Mutating a minibinder against a WXG100 protein

The target is a WXG100 family type VII secretion target from Streptomycetaceae.

Target sequence: MTDHILVNFETVHHAAEEVKASAGRIEQLLSDLKTDVTRIAQSWQGKAQEGYNVQQAKWDSAASDLHTTTTQIATSLENAAQSYRTTEDSNAKLWQH

Starting binder: SKEKKKKEEEELIKKEEEKEDELEEDKEKIAEIKKKFSKVKPELKNLLGNSDLYKNAIDSIEALIELIAKNQ

This is the structural model for those sequences.
């Protein structure tokens, strides 16, 4: 067996599942962080509140982009995994002439 | 009366102790937030690498955490 990593359905599907799992952990941690941060800042007023609101909006935008991008990565990997599955099935049929 | 002044002093001390407890809880929460962030940062880097998305997310979170710590 060679030292090279074989690219097949199982390898790519596992990568897709790893991306989903990692994204889920990150989103949970960010949600917990946002809850904690919001509780501390909720009594702030004036310029401190305005500064908090600006930074929170930047955080929300980054979190939204993270969610969108990780979802697209996982979907693209799953689509690639299905393509490898289709190629493997076609090769098996080729030998069945 | 002497008893009334003593009770008023005890209530003021208790109120001050409650305020100090709340400030200590906020400091502990900020430390916990920083600890949680230190766990998130390597997972984000593993997922996103050194992409602009990674840098923007890290910068946004760090700026917010620093703002909160500065205003305590």

Every structure and every effect on binding described here comes from computation, not experiment.

1. Q: What does F37M/I61D do to the starting binder, our first template? A: It is expected to hurt, and the model can no longer place the binder reliably. In helix 1, F37 only grazed the target's L33, but in helix 2, I61 rested against the target's L30 and W59. A charge on that greasy patch is the likelier culprit.

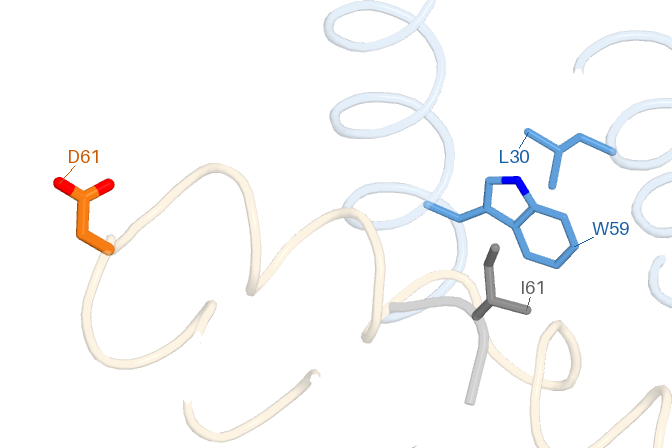
I61D laid onto the earlier pose near target L30 and W59, with the old side chain gray, the new one orange and target residues blue. Each close-up shows one of several predicted models, with close polar atoms joined by dashes; the discussion ignores those that don't recur across predictions.

2. Q: How does Y54A/A57V, in helix 2, fare? A: It is expected to help greatly, and becomes the template. A57 hardly reached the target's A62, whereas valine meets both A62 and L30, plausibly filling a hydrophobic gap. Position 54 has no consistent target contact before or after, though removing the tyrosine may contribute too.

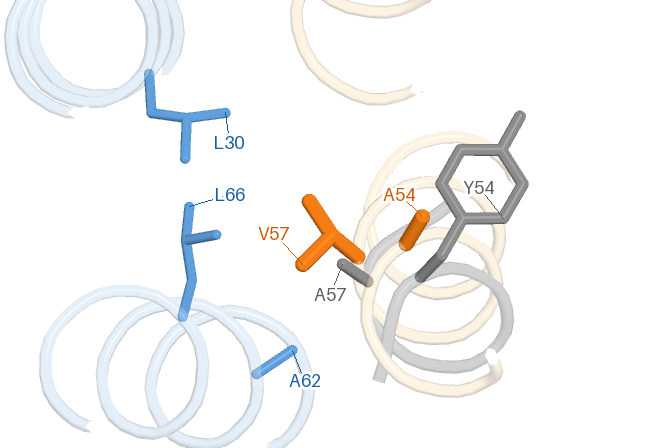
A57V and Y54A with target L30, A62 and L66.

3. Q: What about K29I/N71Q? A: This pair is expected to help, and both mutations join the template. In helix 1, K29 leaned on the target's I40; isoleucine adds D36 and R39, and may suit I40 and the positive R39 better than lysine does. Near the binder's end, Q71 touches the target's W44 just as asparagine did.

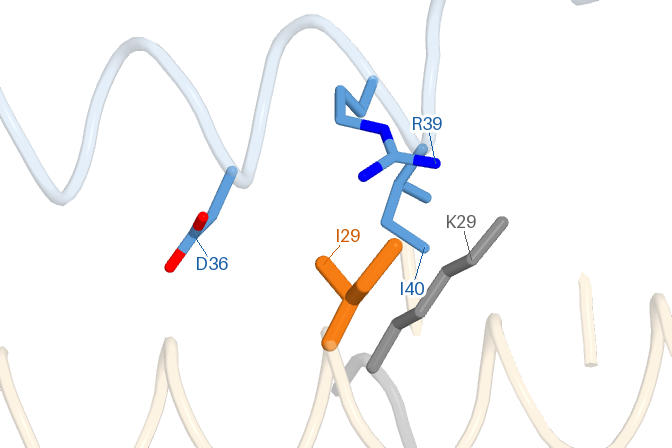
K29I with target D36, R39 and I40.

4. Q: What happens with L64Y/L67M in helix 2? A: It is expected to hurt badly. Tyrosine keeps L64's contacts with the target's Y52, Q55 and W59 and adds V37 and Q56, while methionine leaves W44 and G51 for Y52 and Q55. Crowding at 64 or the lost tryptophan contact could be responsible.

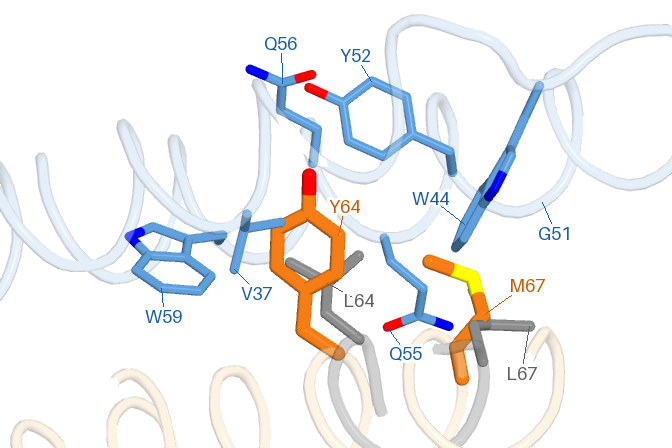
L64Y and L67M with target V37, W44, G51, Y52, Q55, Q56 and W59.

5. Q: And E43M/L47V in helix 1? A: The pair is expected to hurt. Methionine lies along the target's R25, I26 and L29 but gives up glutamate's salt bridge to R25. L47 spanned the target's V19, S22, A23, I26 and T70; valine, seemingly too short, reaches only I26.

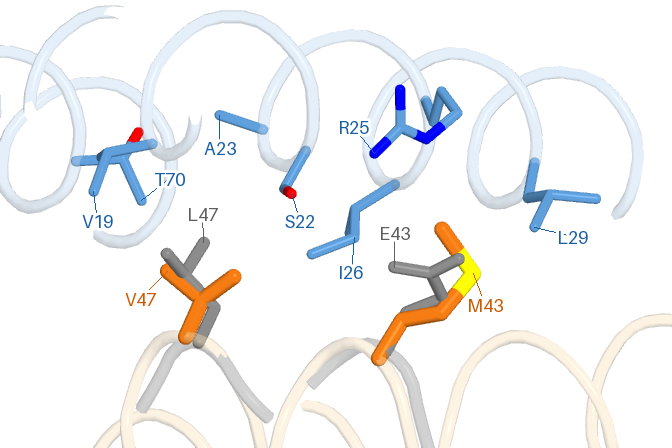
L47V and E43M with target V19, S22, A23, R25, I26, L29 and T70.

6. Q: Where does I61F/L67H lead? A: It is expected to hurt considerably. Phenylalanine adds the target's V37 to isoleucine's L33 and W59. Histidine retains the target's W44 and G51 and hydrogen bonds to the backbone of A48 and Y52. Several helix 1 contacts disappear, so the rings may disturb the overall fit.

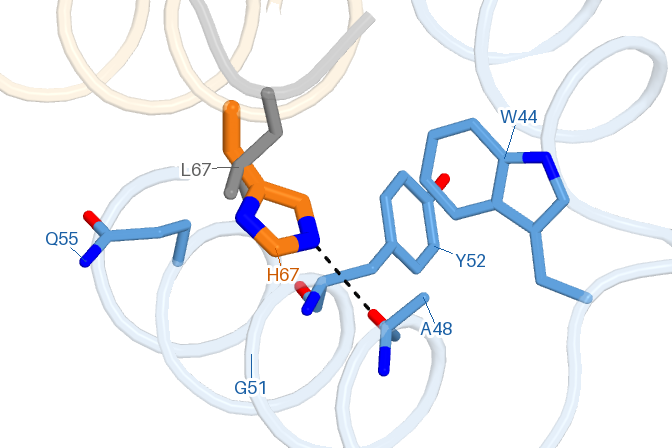
L67H with target W44, A48, G51, Y52 and Q55.

7. Q: What is the effect of K36Q/Q71V? A: It is expected to hurt. In helix 1, K36 touched the target's D32 and L33 and formed a salt bridge with D36; neutral glutamine keeps only L33. V71 still meets the target's W44, which points toward the lost charge pair as the cause.

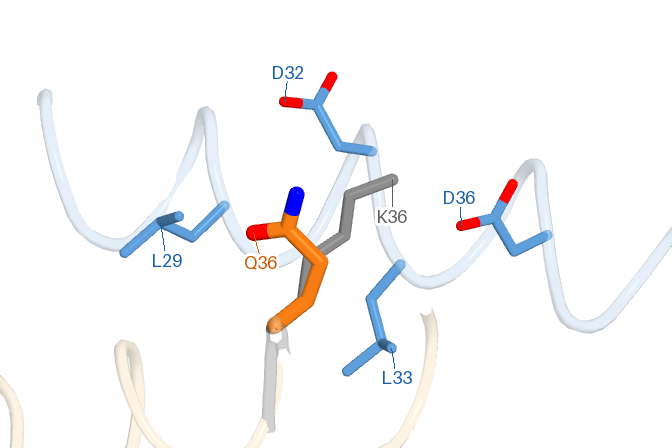
K36Q with target L29, D32, L33 and D36.

8. Q: How about E25K/L47Y? A: These mutations are expected to hurt. Binder position 25 makes no lasting target contact with either charge. Tyrosine at 47 hydrogen bonds to the target's T70 but loses A23, and the binder's V40 slips off the target's I26. The ring may fit less neatly than leucine.

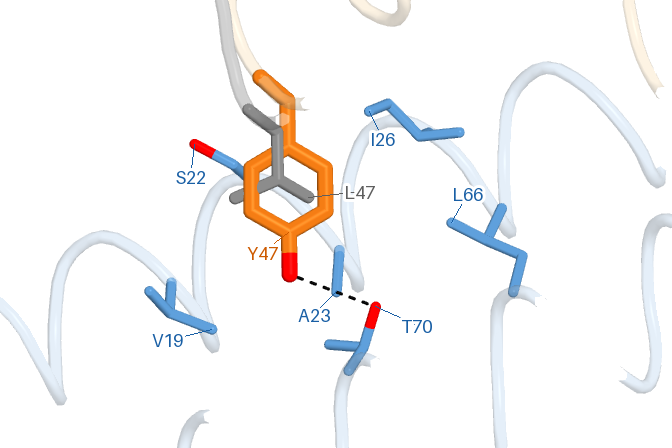
L47Y with target V19, S22, A23, I26, L66 and T70.

9. Q: What comes of K36R/S60L? A: It is expected to hurt a great deal. Arginine moves the salt bridge from the target's D36 to D32 and swaps L33 for L29. In helix 2, leucine meets the target's K58 and W59 just as serine did, adding bulk without new partners. Either could matter.

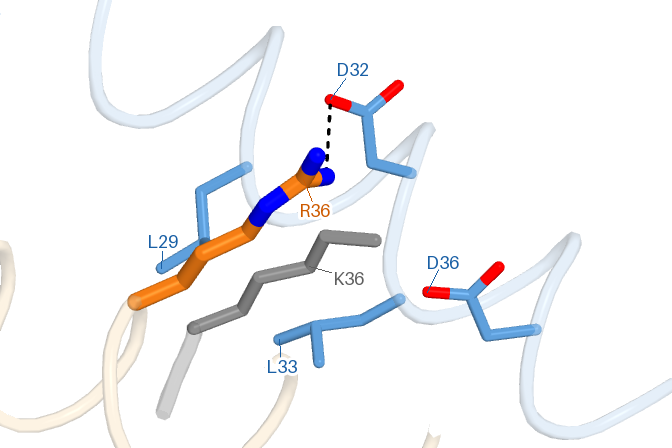
K36R with target L29, D32, L33 and D36.

10. Q: How does the template take L44D/A63V? A: The change is expected to hurt severely, leaving no dependable model of the complex. In helix 1, L44 nestled against the target's I26 and L66, where a carboxylate would probably be costly to bury. A63 sat by the target's Q55, and valine's role there is unresolved.

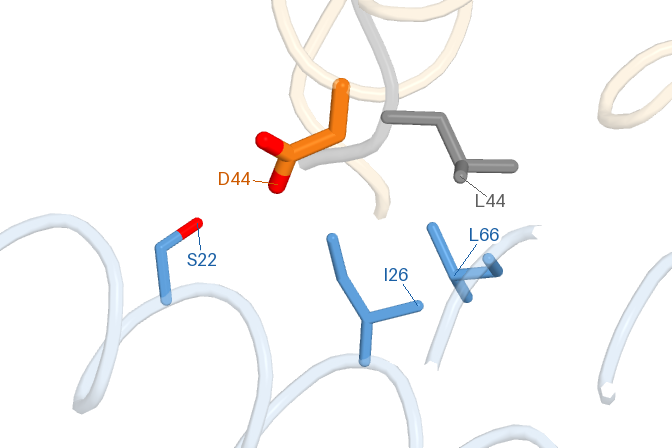
L44D laid onto the earlier pose near target S22, I26 and L66.

11. Q: What does I30Y/E32K do in helix 1? A: It is expected to make little difference, so the template stays. Tyrosine loosens isoleucine's contact with the target's I40, and position 32 only brushes the target's D36 with either charge. Both positions appear peripheral.

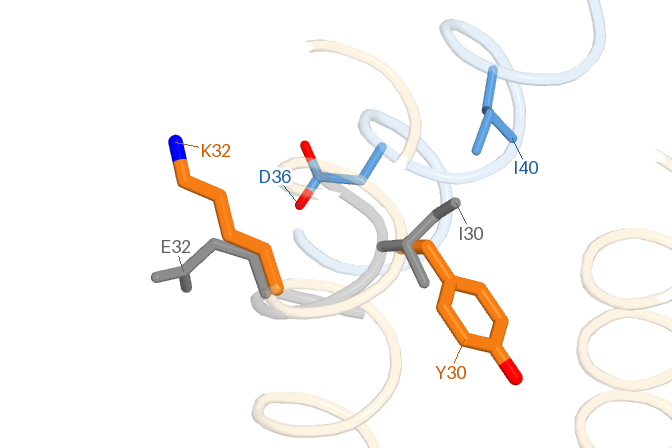
I30Y and E32K with target D36 and I40.

12. Q: And L53F/L67V in helix 2? A: This combination is expected to hurt badly. Phenylalanine keeps leucine's partners, the target's D65, L66 and T69, but the binder's nearby V57 loses the target's L30 and A62. V67 trades the target's W44 and G51 for Y52. Both losses are plausible causes.

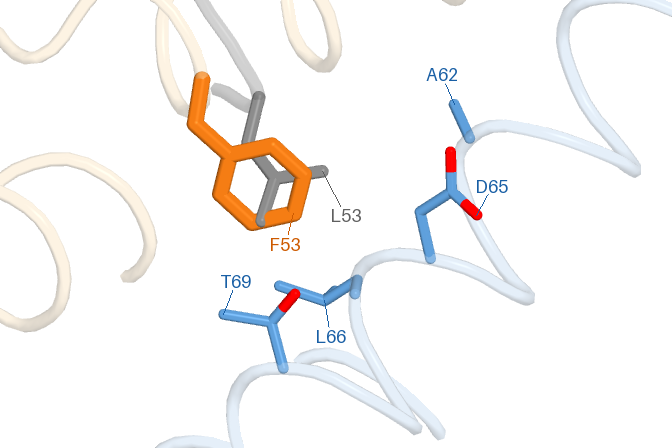
L53F with target A62, D65, L66 and T69.

13. Q: What follows from K36H/L47E? A: It is expected to hurt greatly, and the binder's placement becomes uncertain. Mostly neutral histidine replaces the lysine paired with the target's D36, while glutamate brings charge to the largely nonpolar site around the target's V19, A23 and I26. Both changes look chemically unfavorable.

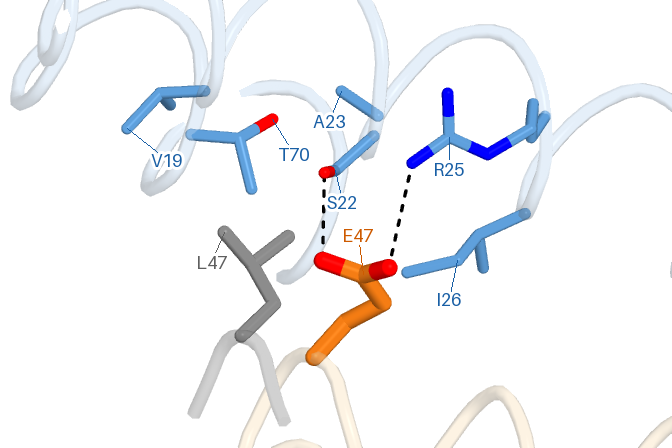
L47E laid onto the earlier pose near target V19, S22, A23, R25, I26 and T70.

14. Q: How does I29L/L53V compare? A: Binding is expected to stay about the same, and the template is kept. The new leucine still meets the target's D36, R39 and I40, and the valine still meets D65, L66 and T69. Both sites seem to accept a similar aliphatic side chain.

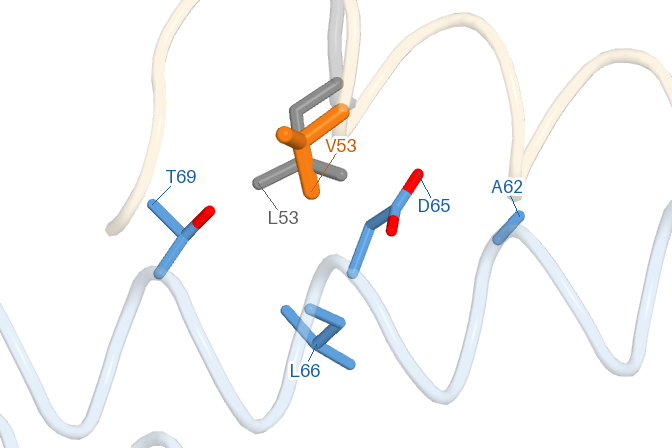
L53V with target A62, D65, L66 and T69.

15. Q: What about S60R/I68L in helix 2? A: The pair is expected to hurt substantially. Arginine keeps serine's neighbors, the target's K58 and W59, but its positive charge probably repels K58. Leucine at 68 preserves the contacts with the target's I40 and W44 and adds V37, making it the less obvious suspect.

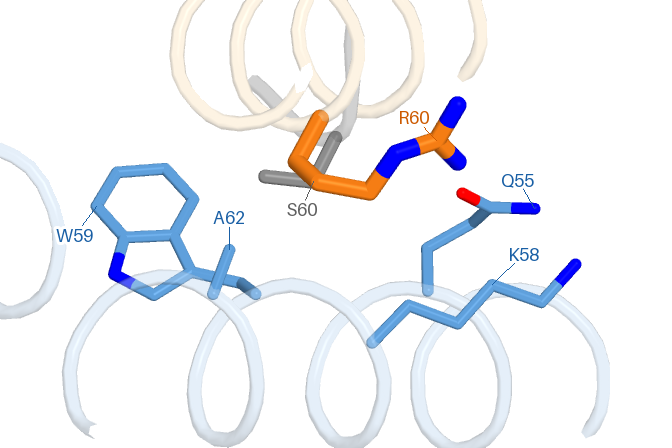
S60R with target Q55, K58, W59 and A62.

16. Q: What happens when S60L/L64Y are combined? A: They are expected to hurt badly. L60 keeps serine's partners, while Y64 adds the target's V37 and hydrogen bonds to Q55 and Q56. Helix 1 gains some contacts but loses others, with the target's S22, L30 and I40. Extra bulk beside the target's W59 may shift the binder, though neither mutation is tested alone.

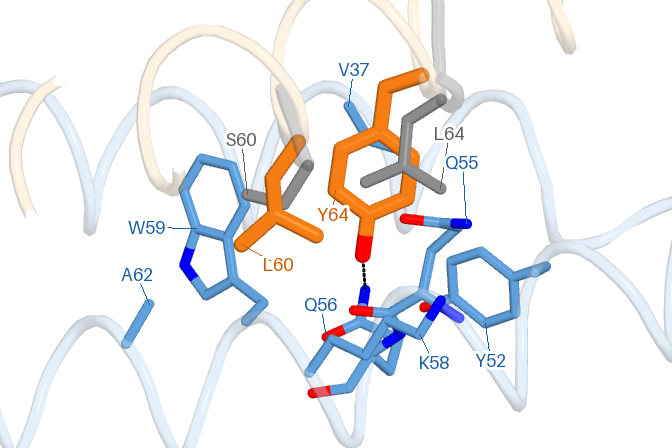
L64Y and S60L with target V37, Y52, Q55, Q56, K58, W59 and A62.

17. Q: How does E43A/L48T, in helix 1, fare? A: It is expected to leave binding roughly unchanged, so the template stands. Alanine retains the target's I26 but drops the R25 salt bridge, and threonine, like leucine, only skims the target's L66. The bridge looks dispensable, hinting that L47V was the main problem in round 5.

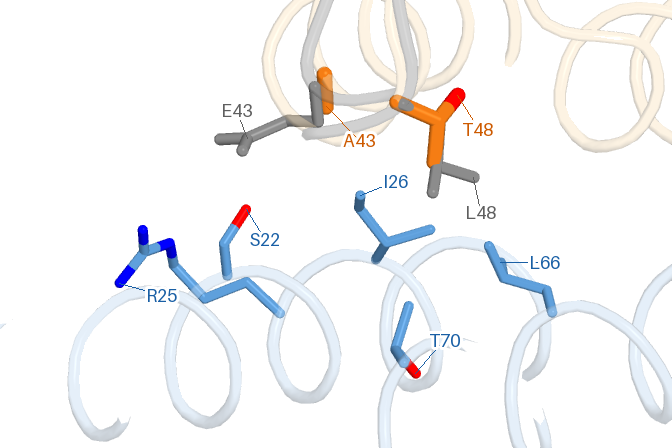
E43A and L48T with target S22, R25, I26, L66 and T70.

The best design is the round 3 template, carrying K29I/Y54A/A57V/N71Q. Its interface is modelled with confidence, and it is predicted to bind far better than the start.

Final binder: SKEKKKKEEEELIKKEEEKEDELEEDKEIIAEIKKKFSKVKPELKNLLGNSDLAKNVIDSIEALIELIAKQQ

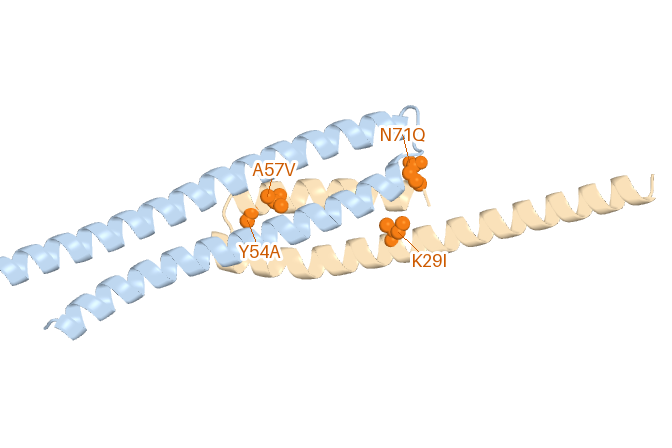
The final complex, with the target pale blue, the binder pale orange and side chains that differ from the start as orange spheres.

So what does this target want? With mutations always paired, each preference is an inference, but the predictions favor medium-sized aliphatic side chains along both binder helices. In helix 1, that means isoleucine or leucine at 29 by the target's I40, and leucines at 44 and 47 around its I26. In helix 2, it means leucine or valine at 53, valine at 57 against the target's L30 and A62, I61 and L64 against its W59, and L67 and I68 against its W44. The binder's I33 and V40 also line the interface but were never varied.

Among polar residues, the predictions favor lysine at binder position 36, paired with the target's D36, and a small serine at 60. Binder positions 30, 32, 43 and 48 look forgiving. The predictions disfavor acids at 44, 47 and 61, a shorter side chain at 47, bulk or positive charge at 60, and rings at 47, 53, 61, 64 and 67, even when those rings bring extra contacts or hydrogen bonds.